The target was an HTH hxlR-type domain-containing protein.

Target sequence: MEAIIGPGKCPDVYDRNCPSRGILEHVTSRWGVLVLAALLDGTHRFSELRRRVMGVSEKMLAQTLQTLERDGFVLREAHPVIPPHVDYSLTPTGEDVARQVASLARWCETSLPRVEAARSVYDAQKAASHSAAALGSPGPDTGTARVRQ

Starting minibinder sequence: PEEKEDEELYERILDDIQDAYAFFMYDNDIEETEDKFHKFFRKRYGIKDKEDIEKLEELYKEFVENGEDIDEFLEKQAELLVEIAKKQKKRKQ

All structures and effects on binding described here were computed, and none has been checked by experiment.

The first variant changed the binder's first helix: D to E at position 15, A to M at 22 and F to W at 23. D15 had formed a salt bridge with target R51, A22 had rested against target F46, and F23 had nestled among target A78, H79, P80, P84 and V86. Introducing these mutations gave far looser predicted binding, and the starting design was kept. The variant could not be placed reliably on the target. Larger side chains may have crowded the interface, though no single mutation could be blamed.

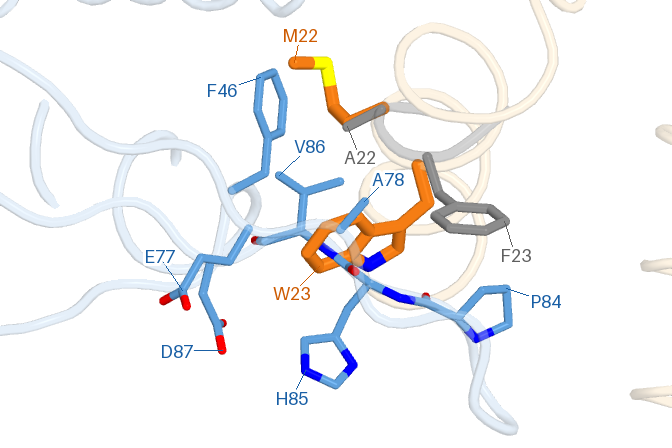
F to W at 23 and A to M at 22, overlaid on the earlier pose near target F46, A78, P84 and V86, with old side chains gray, new ones orange and target residues blue. Here and below, any dashes link polar atoms that lie close in one sampled model; the description keeps to bonds found in a majority of the models.

Next came K to E at position 43, in the binder's second helix, where the lysine grazed target I82. The mutation had essentially no effect on predicted binding and was not kept. E43 made the same glancing contact, suggesting that charge mattered little beside this hydrophobic loop residue.

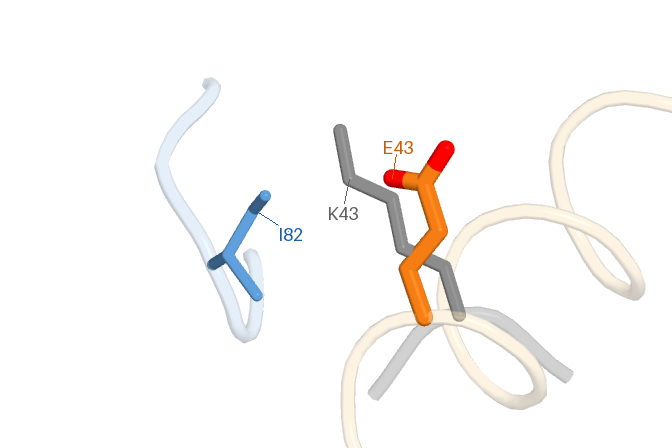
K to E at position 43, beside target I82.

The third variant combined F to S at position 40, K to E at 43 and D to E at 71. F40 had lain against target P83 and P84, and K43 near I82. D71, in the binder's fourth helix, had paired with target R50 and hydrogen-bonded to the backbone of target E58. With these mutations in place, predicted binding was stronger, and the variant became the best design so far. S40 only brushed the target loop, but binder E43 now lay against I82, A20 against P84 and F41 against P83. E71 kept the aspartate's bonds, while target E58 gained a hydrogen bond from binder Q18 and lost contact with binder Y21. The loop may have seated better, but the credit belonged to the combination.

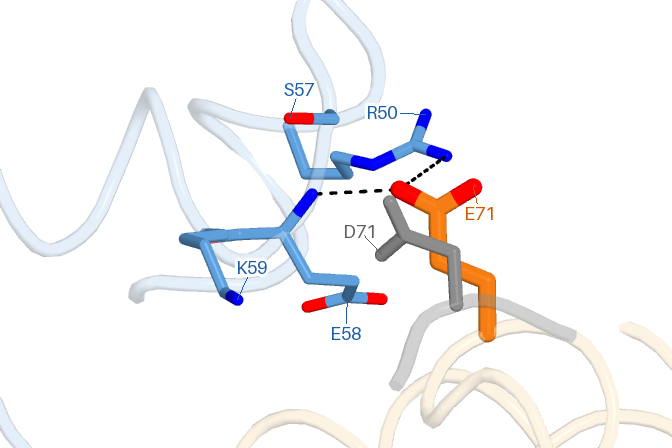
D to E at position 71, with target R50, S57, E58 and K59.

F to Q at position 23 replaced the ring lying among target A78, H79, P80, P84 and V86. The calculations indicated that this strongly disfavored complex formation, and it was dropped. No dependable bound arrangement emerged. A flexible, polar glutamine was probably a poor substitute for a broad ring on this largely nonpolar patch.

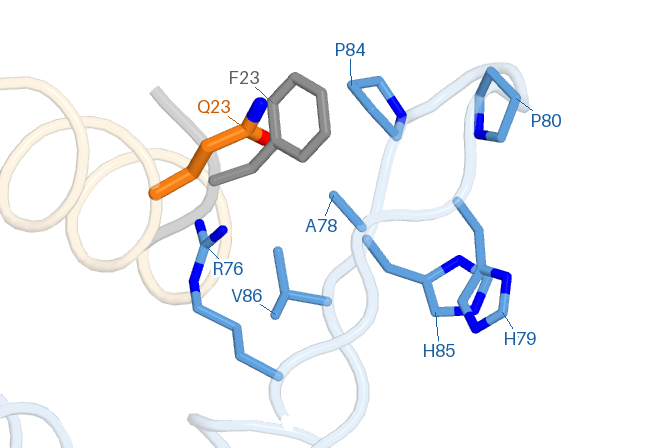
F to Q at position 23, with target A78, H79, P80, P84 and V86.

D to F at position 19 altered a first-helix residue that formed a salt bridge with target R45, touched H85, and hydrogen-bonded to the S47 side chain and the backbone of F46 and S47. Predicted binding became far looser, so the aspartate stayed. The model found no convincing way to dock the variant. Phenylalanine cannot accept those hydrogen bonds, and it was probably too bulky for the site as well.

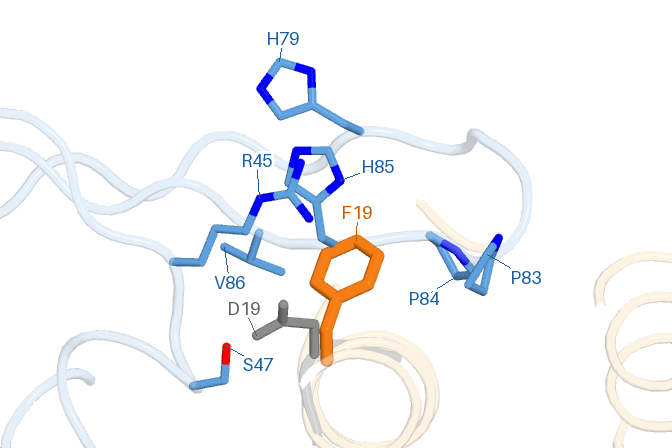
D to F at position 19, overlaid on the earlier pose near target R45, S47 and H85.

The next variant carried D to E at position 15, F to Y at 23 and E to L at 71. D15 had paired with target R51, F23 had covered the patch around target P84 and V86, and E71 had bonded to target R50 and the E58 backbone. Together the mutations impaired predicted binding and were set aside. E15 and Y23 preserved the old contacts, and the backbone of Y23 added a hydrogen bond to target R76. L71 only skimmed R50 and E58, making its lost polar bonds the likeliest cause.

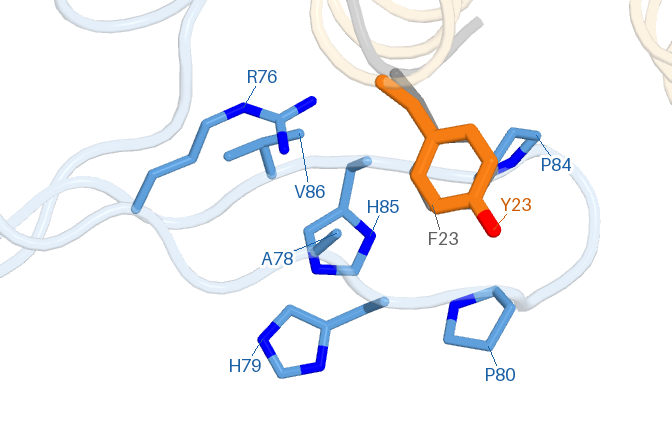
F to Y at position 23, with target R76, A78, P80, P84 and V86.

D to N at position 19 removed the charge that paired with target R45, next to the hydrogen bonds to target F46 and S47. With asparagine in place, predicted binding was about the same as for the best design so far, which was retained. N19 lost the salt bridge but kept the hydrogen bonds and still touched R45 and H85. Size and hydrogen bonding therefore seemed more important here than charge.

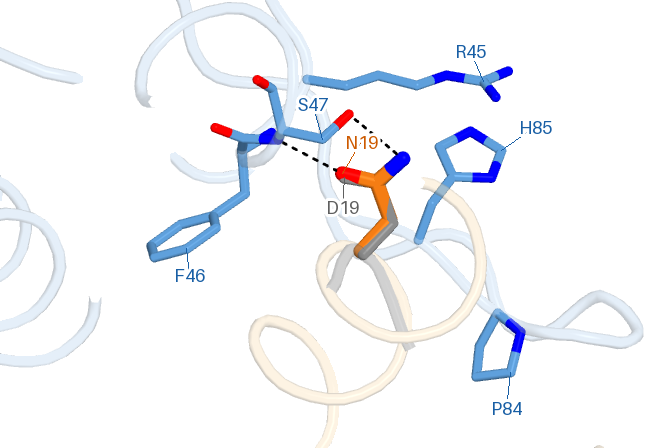
D to N at position 19, with target R45, F46, S47 and H85.

F to Y at position 23 was then made alone, adding a hydroxyl to the ring that contacted target A78, H79, P80, P84 and V86. The calculations indicated that it favored complex formation, and it was carried forward. Y23 kept all those contacts, and its backbone hydrogen-bonded to target R76. No bond from the hydroxyl explained the gain, which may have reflected a subtly better fit. The result also pointed to the mutations at 15 or 71 as the trouble in the earlier combination.

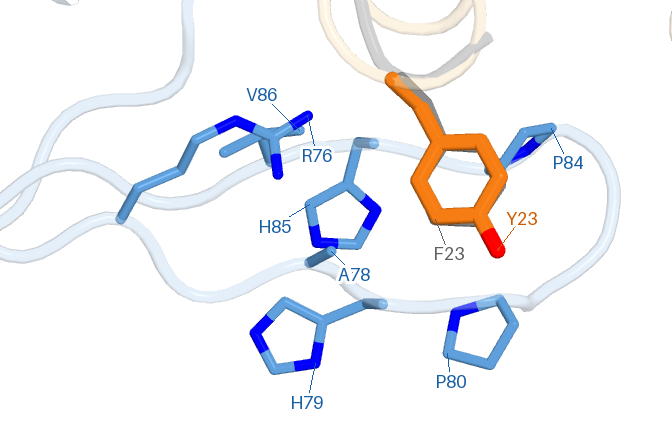
F to Y at position 23, among target R76, A78, H79, P80, P84 and V86.

Y to H at position 26 shrank a first-helix ring that leaned on target E69 and R76. Predicted binding held steady, and the tyrosine was kept. H26 touched R76 alone, so the E69 contact appeared dispensable. Elsewhere, binder E71 traded its salt bridge with target R50 for hydrogen bonds to S57 and the E58 backbone.

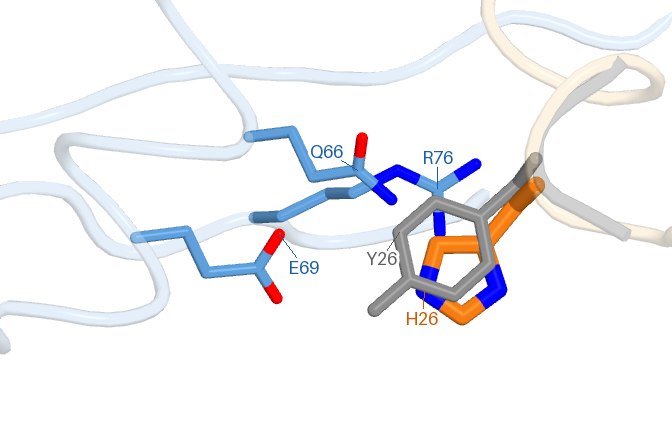
Y to H at position 26, with target Q66, E69 and R76.

Y to H at position 23 made the same exchange at the ring spanning target A78, H79, P80, P84 and V86. It severely impaired predicted binding and was discarded. H23 reached only P84 and V86, the bond to target R76 disappeared, and binder A20 and Y21 lost contacts too. A new salt bridge from binder D16 to target R45 did not compensate. The smaller, more polar ring apparently covered too little of the patch.

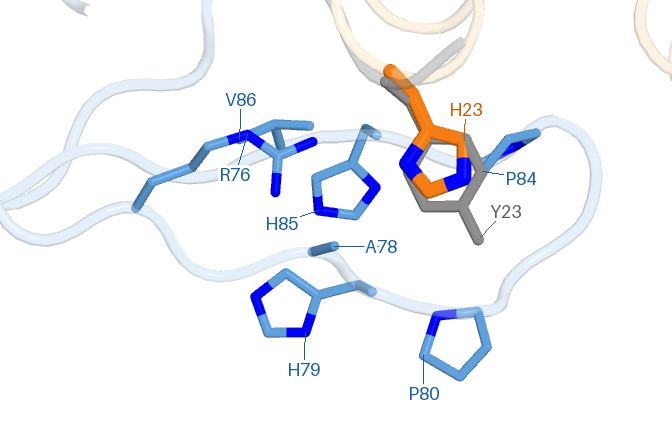
Y to H at position 23, with target A78, H79, P80, P84 and V86.

D to G at position 15 removed a side chain that touched target S47 and paired with R51. With glycine there, predicted binding roughly matched that of the best design so far, and the mutation was not adopted at this point. G15 made only faint contact with S47. The salt bridge seemed to contribute little, as is common for ion pairs exposed to water.

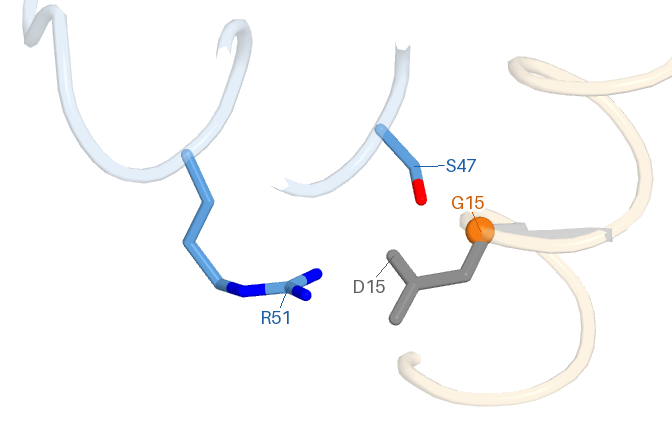
D to G at position 15, with target S47 and R51.

Another variant joined Y to N at position 26, E to K at 71 and L to R at 74. Y26 had touched target E69 and R76, E71 had paired with target R50, and both E71 and L74 had lain against target E58. The calculations indicated that the set disfavored complex formation, and it was dropped. Each new residue made only marginal contact, and binder Q18 lost its hydrogen bond to E58. The added positive charges formed no salt bridge with E58, and R50 may have repelled K71, although the effects were not separated.

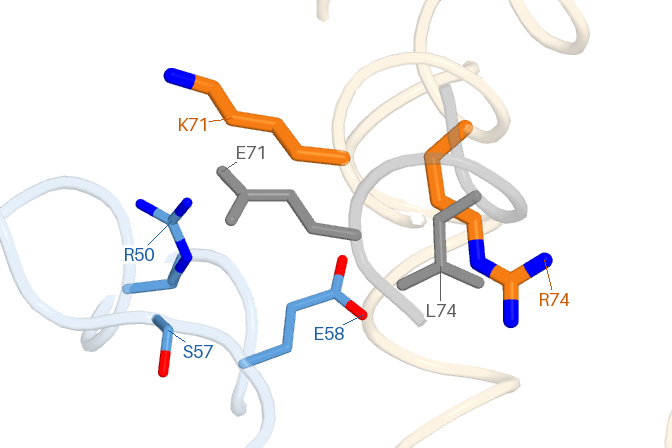
E to K at position 71 and L to R at 74, with target R50, S57 and E58.

Y to V at position 23 came with H to M at 38 and E to K at 43. Y23 had filled the patch from target A78 to V86, H38 had made no lasting target contact, and E43 had rested on target I82. Predicted binding was far looser, and none of the mutations was kept. V23 retained the backbone bond to target R76 and touched P84, H85 and V86, but lost A78, H79 and P80. Since M38 stayed clear of the target and K43 still met I82, the missing ring was the probable cause.

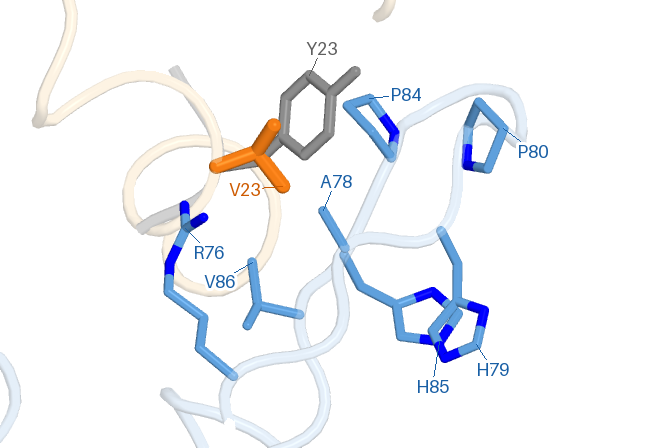
Y to V at position 23, with target A78, H79, P80, P84, H85 and V86.

Q to E at position 18 put a charge on a first-helix residue that touched target S47 and hydrogen-bonded to target E58. This had no appreciable effect on predicted binding, so the glutamine remained. E18 lay against target F46 and formed a salt bridge with R50, but also sat close to the negative E58. Attraction and repulsion may have cancelled.

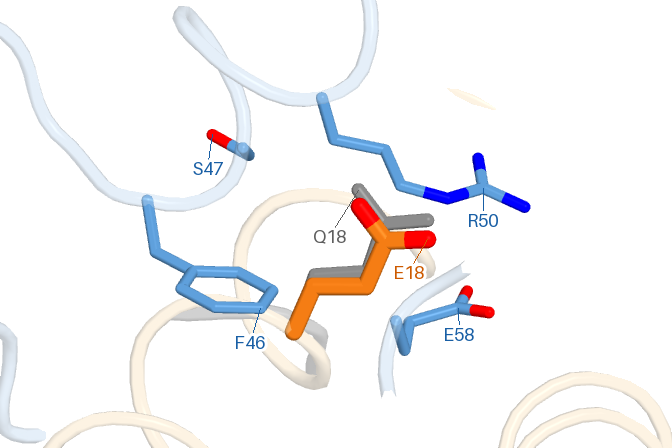
Q to E at position 18, with target F46, S47, R50 and E58.

Y to T at position 26 removed the ring resting on target E69 and R76. With threonine in place, predicted binding was about equal to that of the best design so far, which again stood. T26 hydrogen-bonded to R76 instead. As with histidine, a smaller residue that still engaged R76 seemed sufficient.

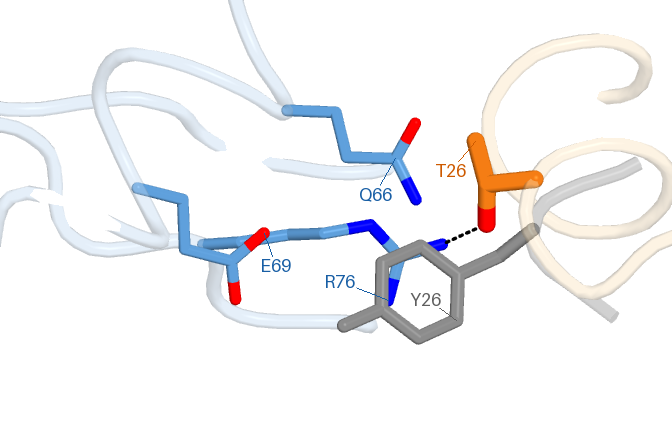
Y to T at position 26, with target Q66, E69 and R76.

The following variant combined D to E at position 15, A to V at 20 and E to L at 71. D15 had paired with target R51, A20 had sat against target P84, and E71 had paired with target R50. The calculations indicated that complex formation was strongly disfavored, and the variant was rejected. E15 and V20 kept their partners, but L71 lost the salt bridge. Binder D16 and F41 also let go of target P83, and binder R44 of I82. The branched valine may have nudged that loop away, adding to the cost already seen with E15 and L71.

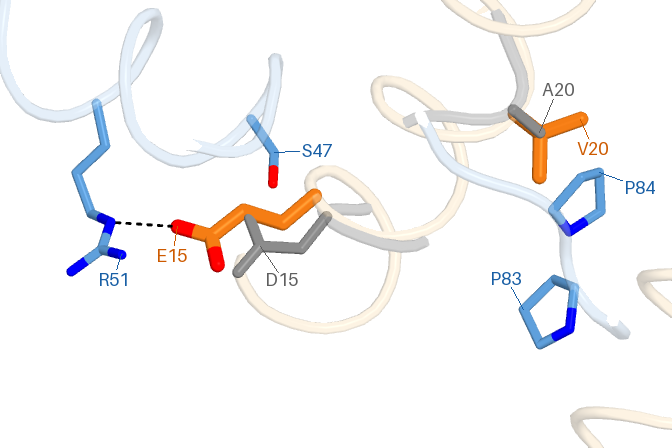
D to E at position 15 and A to V at 20, with target S47, R51, P83 and P84.

A to V at position 20 was also tried with Y to W at 23 and F to Y at 41. A20 had touched target P84, Y23 the patch around it, and F41 target P83. Introducing this set gave far looser predicted binding, and it was not kept. V20 still met P84, W23 exchanged target H79 for H85, and Y41 left the target. Binder D16 and R44 again lost the loop, and E71 lost its salt bridge. The repeated loop losses cast suspicion on V20, though tryptophan may also have been too large.

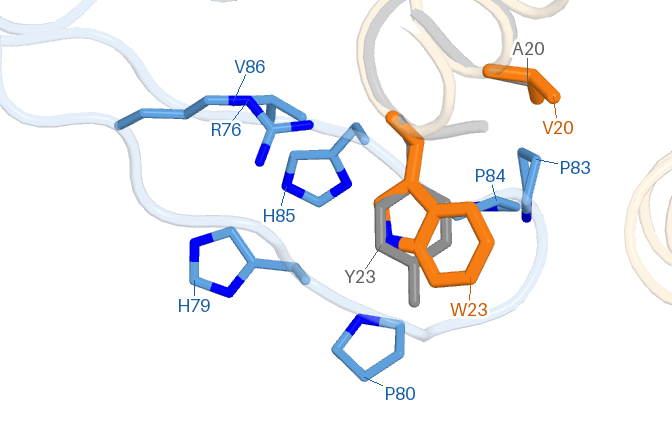
Y to W at position 23 and A to V at 20, with target H79, P83, P84, H85 and V86.

D to G at position 15 was then combined with Y to M at 21 and E to Y at 43. D15 had paired with target R51, Y21 had touched target F46 and E58, and E43 had lain against target I82. These mutations improved predicted binding, and all were carried forward. G15 hardly met the target, M21 had no persistent contact, and Y43 rested on I82. Binder I70 and E71 gained contacts around target S57 and E58, while the Q18 bond to E58 and the Y23 backbone bond to R76 were lost. Tyrosine may have suited the hydrophobic I82, and removing Y21 may have let the fourth helix settle closer. Neither was tested alone, and glycine by itself had been neutral.

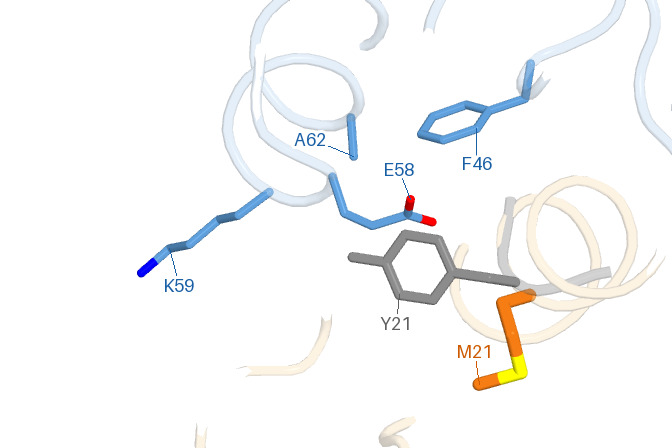
Y to M at position 21, with target F46, E58, K59 and A62.

That variant was the best overall, with a confidently modeled interface and far stronger predicted binding than the start. It differed from the starting binder by G15, M21, Y23, S40, Y43 and E71.

Final sequence: PEEKEDEELYERILGDIQDAMAYFMYDNDIEETEDKFHKSFRYRYGIKDKEDIEKLEELYKEFVENGEDIEEFLEKQAELLVEIAKKQKKRKQ

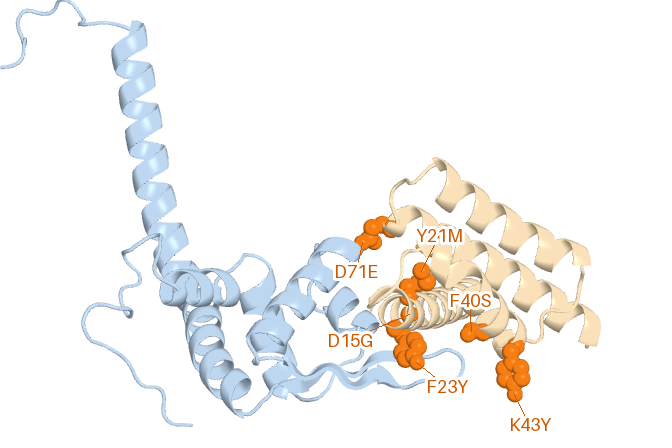
The final complex, with the target pale blue, the binder pale orange and side chains that differ from the start shown as orange spheres.

The predictions favored an interface built on binder positions 19 and 23. Position 19 needed a compact hydrogen-bond acceptor, D or N, facing target F46 and S47. Position 23 needed a six-membered aromatic ring, preferably Y, across target A78, H79, P80, P84 and V86. The best design supported these with small alanines at 20 and 22, with F24, S40, F41, Y43 and R44 along the target's I82 to P84 loop, and with glutamate at 71 beside target R50, S57 and the E58 backbone. Positions 15, 18 and 26 tolerated the single mutations tried, and individual salt bridges seemed to matter less than close fit and hydrogen bonding.

The predictions argued most clearly against F at 19 and Q or H at 23. On the weaker evidence of combined mutations, they also discouraged V or W at 23, extra bulk at 20 or 22, L or K at 71, and R at 74.